# Fitting two helices to an Lcl C-terminal domain

How does a small, highly charged protein grip a surface that is part oily and part polar? The site on our target, the Lcl C-terminal domain-containing protein from Arenicella chitinivorans, mixes aliphatic side chains, aromatic rings, positive charges and backbone groups that can form hydrogen bonds. Whatever covers them must make up for the water it displaces.

Target sequence: MRILLTLLFVFTSLNFAMANEVFIDNDDQTITDVVTGLTWQKAKPSTPLSFPAALQACTNLELGGHRDWRLPEVKELLSIVDFKRYDPAINTLYFPSTSGLYWMQTSDNGSVKRRILKTRYGSISEIIEMGNPYYNAVLNFRCVR

Starting minibinder, 77 residues: DDDDDDEDEEIIEIKKFLLKQLIYLSKELIKYKKNPEDKKLYENLKEMFEDNYEDFKKYTDGDYFEKFKKMYKELEN

Every structure and outcome here is a computed estimate, and none has been measured. Each step makes one edit to the reference, the best design so far, which is initially the starting minibinder. Edited positions always belong to the binder.

## 1. D to A at position 51

On the binder's second helix, D51 only grazes target K118, Y121 and S123. Does trimming it to alanine cost us any predicted binding?

Prediction: No cost; binding roughly holds. A51 rests against target Y121, which suggests the aspartate contributes little that a methyl group cannot make up for. With no clear gain, the reference stays.

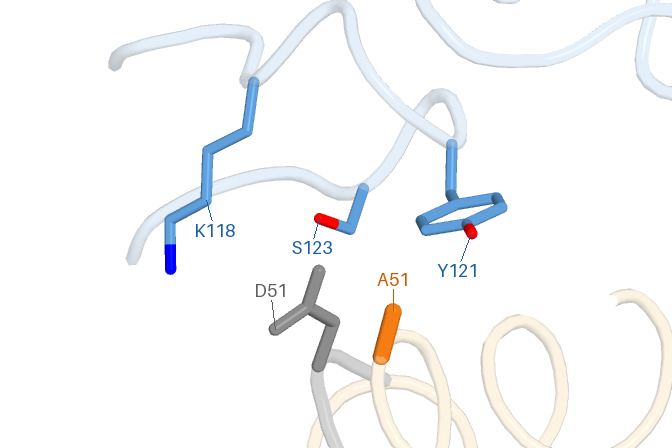
D to A at position 51 beside target K118, Y121 and S123, with the old side chain gray, the new one orange and target residues blue. The close-ups each come from a single predicted structure, whose polar contacts are dashed; the text counts only contacts that most of the models share.

## 2. M to D at position 48

Binder M48, also on the second helix, lies against target Y121. Does aspartate leave modelled binding unchanged?

Prediction: No, binding goes down, and the model cannot place the variant reliably. A flexible nonpolar chain suits an aromatic ring, whereas a short charged one probably covers less of it and resists leaving water. We keep M48.

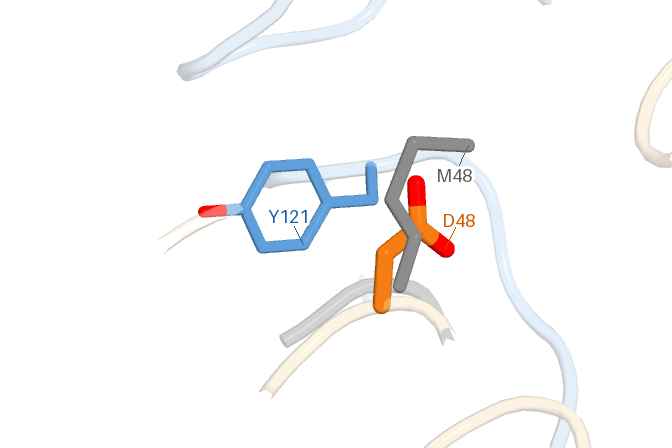
M to D at position 48, with target Y121.

## 3. I to L at position 14

On the first helix, binder I14 nestles against target V74 and I124. What is the verdict on its isomer, leucine?

Prediction: Detrimental, with no trustworthy bound arrangement. Both residues are hydrophobic and equal in size, so shape is the likely issue: isoleucine branches nearer the backbone and may fit this patch more closely. I14 stays.

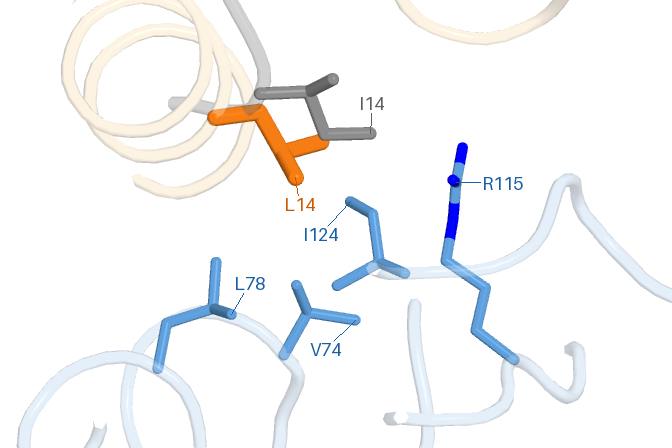
I to L at position 14, with target V74, L78, R115 and I124.

## 4. Y to F at position 24

Binder Y24, on the first helix, touches target F83 and K84 and hydrogen-bonds to the F83 backbone. Without its hydroxyl, where does the variant stand in predicted binding?

Prediction: Ahead of the reference. F24 gives up the hydrogen bond but keeps F83 and K84 and adds target Y86. Elsewhere, binder K20 now meets F83, and binder M48 meets Y86. Losing the hydroxyl may let both helices settle more snugly around these rings. This variant becomes the reference.

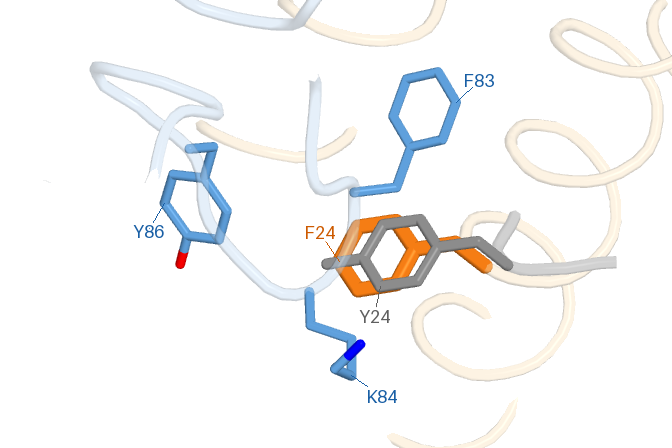
Y to F at position 24, with target F83, K84 and Y86.

## 5. N to D at position 52

Binder N52, on the second helix, brushes target Y121, G122 and S123. Is modelled binding weaker or stronger with aspartate?

Prediction: Much weaker, and the complex becomes uncertain. Such light contacts hardly explain so large a drop. Possibly a charge is costly this close to the target, or the amide's ability to donate hydrogen bonds matters. We retain N52.

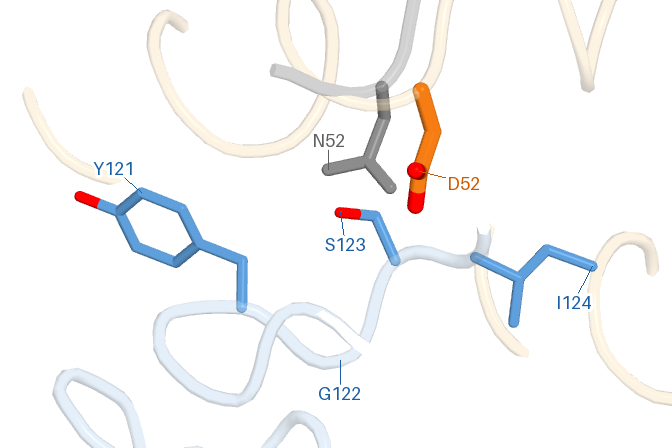
N to D at position 52, with target Y121, G122, S123 and I124.

## 6. F to E at position 17

From the first helix, binder F17 spans target L78, V81, F83 and G122. Does glutamate raise predicted binding?

Prediction: It doesn't; it lowers it. E17 reaches L78 and F83 but not V81 or G122, and binder K20 loses touch with F83. A narrow, charged chain is probably a poor filler for this broad nonpolar patch. F17 stays.

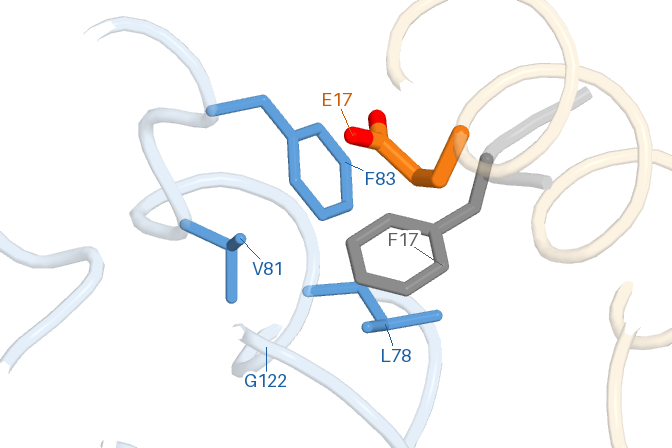
F to E at position 17, with target L78, V81, F83 and G122.

## 7. F to L at position 17

Does leucine, set against the same target L78, V81, F83 and G122 that F17 covers, cost us any predicted binding?

Prediction: Yes, binding is lost. L17 keeps L78, V81 and F83 but misses G122, and binder K20 again parts from F83. Since an uncharged replacement also falls behind, the ring's size and flat shape seem to matter. The reference stands.

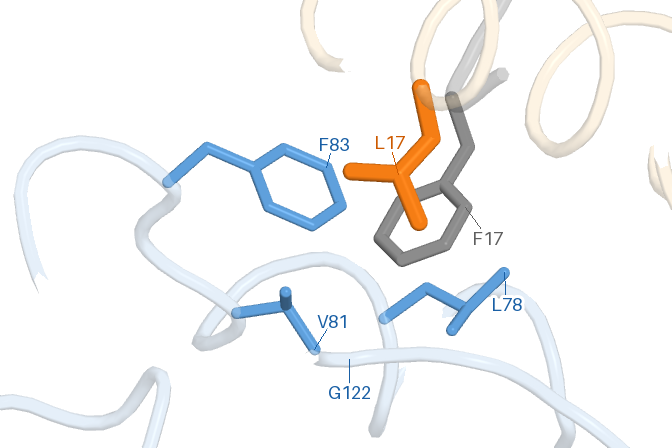
F to L at position 17, with target L78, V81, F83 and G122.

## 8. N to F at position 44

In the reference, N44 on the binder's second helix leans on target Y86 and hydrogen-bonds to it. Does phenylalanine leave modelled binding unchanged?

Prediction: No, binding goes down. F44 touches target Y86 and Y121, but its side chain cannot form that hydrogen bond. Binder F17 also loses G122, and binder M48 loses Y86, so the ring may be nudging its neighbours out of place. We keep N44.

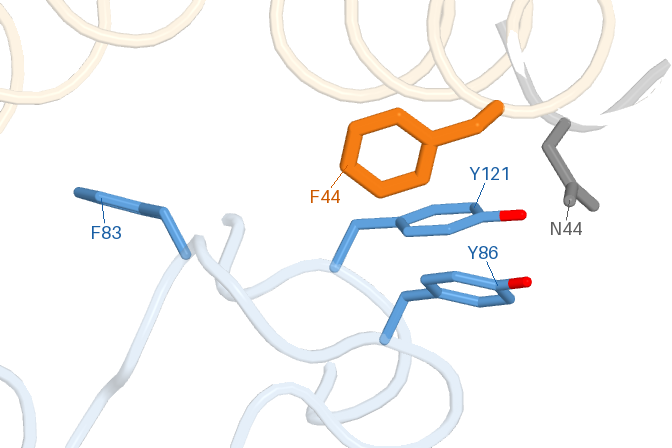
N to F at position 44, with target F83, Y86 and Y121.

## 9. D to N at position 55

Binder D55, on the second helix, sits against target I124 and hydrogen-bonds to its backbone. What is the verdict on asparagine?

Prediction: Beneficial. N55 preserves both interactions, and binder N44 gains a hydrogen bond to target Y121. The salt bridge from binder E9 to target K75 disappears, as does binder D51's close contact with Y121. A neutral amide plausibly sheds water more cheaply than a carboxylate beside a hydrophobic residue. The reference now carries F24 and N55.

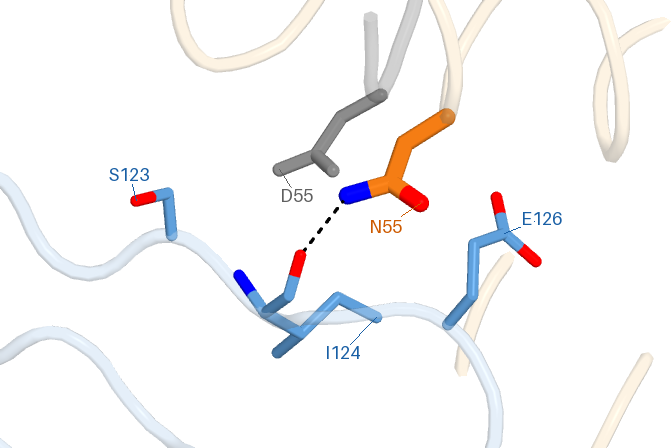
D to N at position 55, with target S123, I124 and E126.

## 10. N to F at position 44

Binder N44 now hydrogen-bonds to both target Y86 and Y121, while still leaning on Y86. In this setting, where does the phenylalanine variant stand in predicted binding?

Prediction: Far behind the reference, with no dependable placement on the target. The penalty is larger than before, perhaps because the amide now links both tyrosines and there is more to lose. N44 stays.

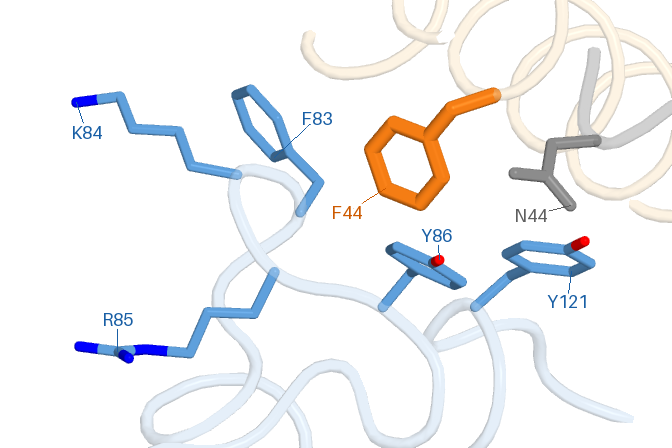
N to F at position 44, with target F83, K84, R85, Y86 and Y121.

## 11. E to K at position 54

Binder E54, on the second helix, makes only glancing contact with target E126. Is modelled binding weaker or stronger with lysine?

Prediction: Much weaker, and the model is unsure how the proteins meet. Placing a positive charge near E126 might be expected to help, so the contacts do not explain this result. We keep E54.

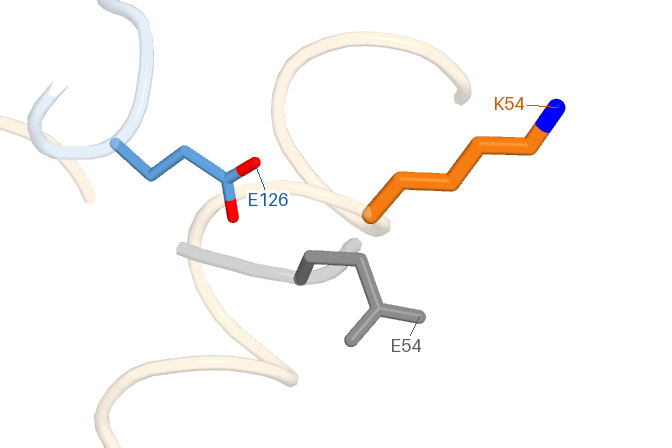
E to K at position 54, with target E126.

## 12. F to E at position 17

With N55 in place, binder F17 still covers target L78, V81, F83 and G122. Does glutamate raise predicted binding here?

Prediction: It doesn't; it lowers it. E17 again touches only L78 and F83. The salt bridge from binder E9 to target K75 returns, but apparently cannot offset the lost nonpolar coverage. F17 remains.

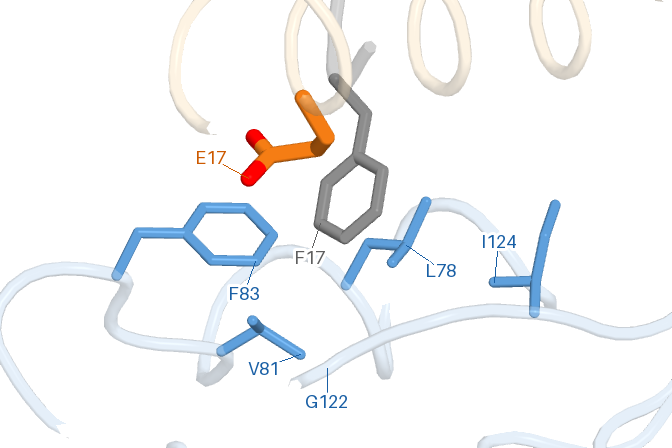
F to E at position 17, with target L78, V81, F83, G122 and I124.

## 13. E to M at position 54

Binder E54 just skims target E126. Does uncharged methionine cost us any predicted binding?

Prediction: Yes, a great deal, and no reliable complex emerges. Lysine's positive charge therefore cannot be the whole story. Glutamate may support the binder's own helix or its overall charge balance, though the contacts offer no explanation. The reference holds.

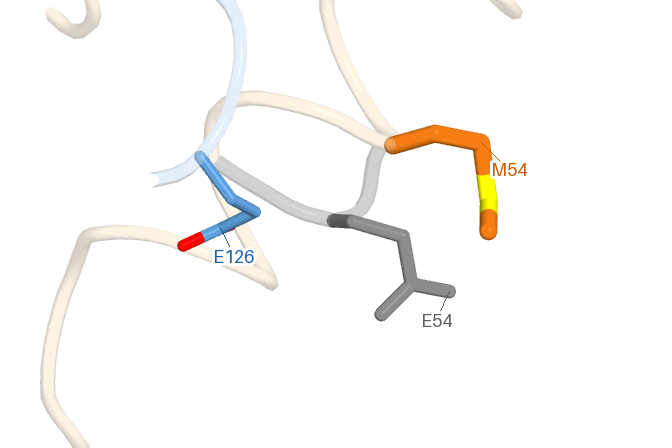
E to M at position 54, overlaid on the reference pose, with target E126.

## 14. D to S at position 51

Binder D51 now lies at the fringe of target Y121 and S123. Does serine leave modelled binding unchanged?

Prediction: No, binding falls sharply, and the binding arrangement is in doubt. Alanine was tolerated in the starting design, so neither shortening nor loss of charge is a sufficient explanation. Serine's weaker preference for helices, or the changed reference, may be responsible. We discard the edit.

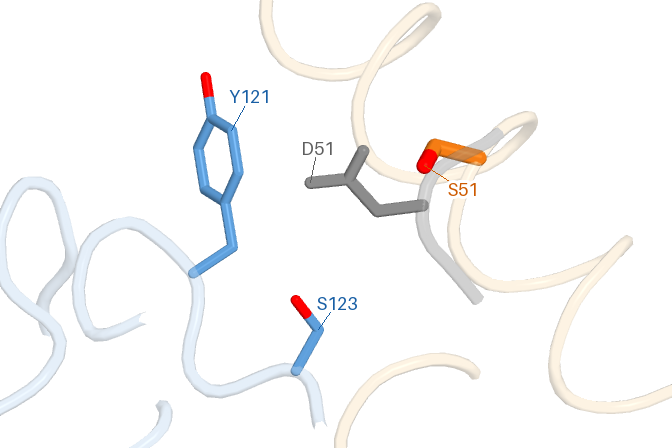
D to S at position 51, overlaid on the reference pose, with target Y121 and S123.

## 15. N to Y at position 44

Binder N44 links target Y86 and Y121 through hydrogen bonds. What is the verdict on tyrosine, a ring with a hydroxyl?

Prediction: Strongly detrimental, with no convincing docked structure. Tyrosine can form hydrogen bonds, but its hydroxyl lies much farther from the backbone than asparagine's amide, probably too far to serve the same partners. N44 stays.

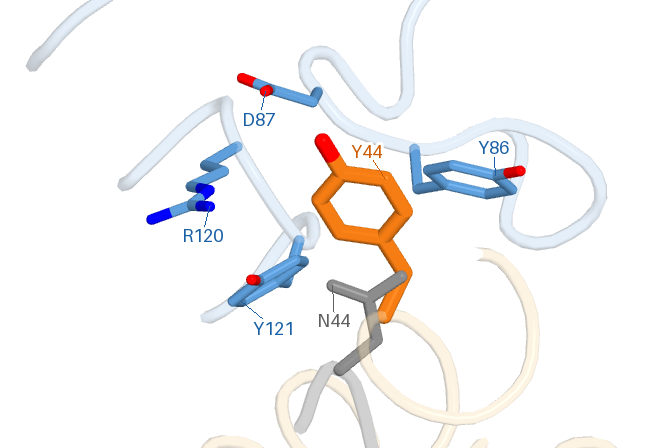
N to Y at position 44, with target Y86, D87, R120 and Y121.

## 16. N to I at position 44

Isoleucine is more compact than either ring. If it replaces the N44 amide that bonds to target Y86 and Y121, where does predicted binding stand?

Prediction: Far behind the reference, again without a credible placement. Aromatic bulk alone thus seems not to be the problem. Taken together, the replacements suggest that this spot needs a short polar side chain. We keep N44.

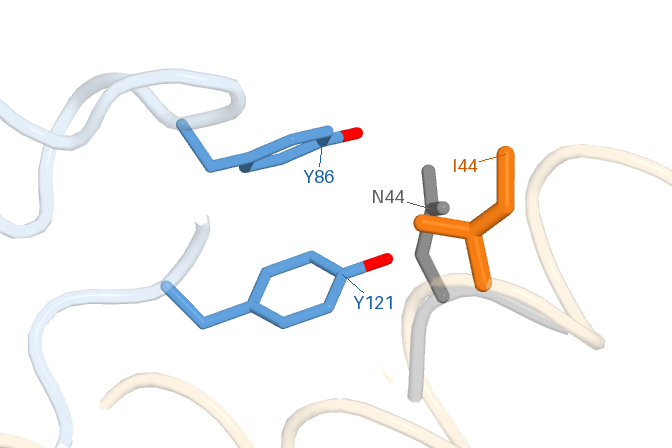
N to I at position 44, overlaid on the reference pose, with target Y86 and Y121.

## 17. D to E at position 51

Binder D51 makes only faint contact with target Y121 and S123. Is modelled binding weaker or stronger with glutamate, one carbon longer?

Prediction: Stronger. E51 lies against target K118 and S123 and hydrogen-bonds to S123. Binder N52 also gains a hydrogen bond to S123, and binder E9 regains its salt bridge with target K75. The extra length probably reaches partners that aspartate, alanine and serine cannot engage well, and glutamate also suits a helix. This variant becomes the reference.

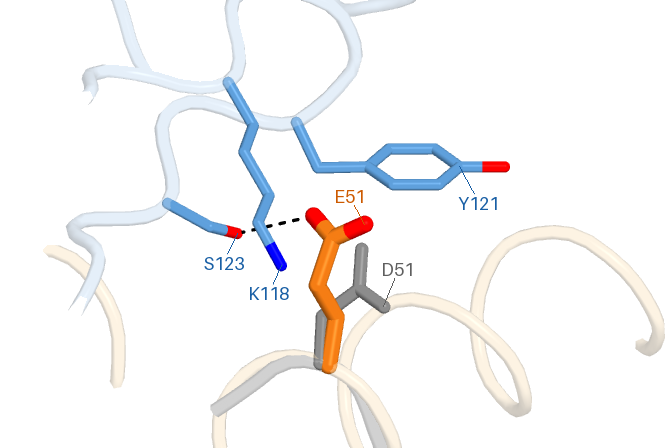
D to E at position 51, with target K118, Y121 and S123.

## What this target asks of a binder

The best design carries Y to F at position 24, D to N at position 55 and D to E at position 51. It is predicted to bind far better than the start, with a confidently modelled interface.

Final sequence: DDDDDDEDEEIIEIKKFLLKQLIFLSKELIKYKKNPEDKKLYENLKEMFEENYENFKKYTDGDYFEKFKKMYKELEN

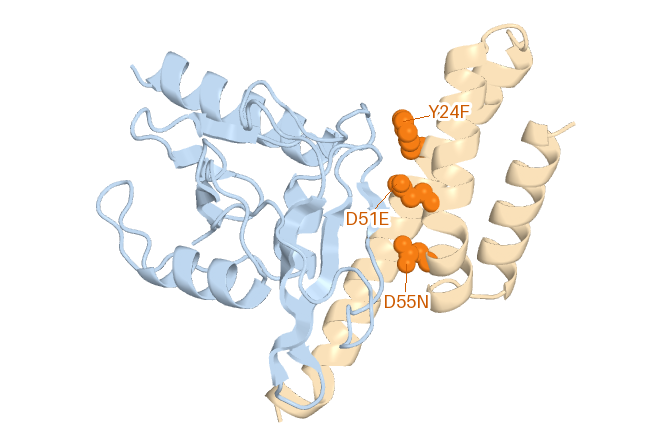
The whole final complex, with the target pale blue, the binder pale orange and side chains that differ from the start as orange spheres.

On the binder's first helix, the predictions favor closely fitted hydrophobic side chains: I14 against target V74 and I124, F17 across target L78, V81, F83, G122 and I124, and F24 against target F83, K84 and Y86.

On the second helix, they favor nonpolar M48 against target Y86 and Y121, flanked by polar groups of the right length. Binder N44 bonds to those tyrosines, E51 and N52 to target S123, and N55 to the backbone of target I124. Salt bridges join binder E9, E10 and E47 to target K75, R115 and R120 respectively, though no step edits these positions.

The predictions argue against acids at binder positions 17, 48 and 52, leucine at 14 or 17, rings or isoleucine at 44, and serine at 51. They also favor leaving E54 alone, even though it hardly meets the target.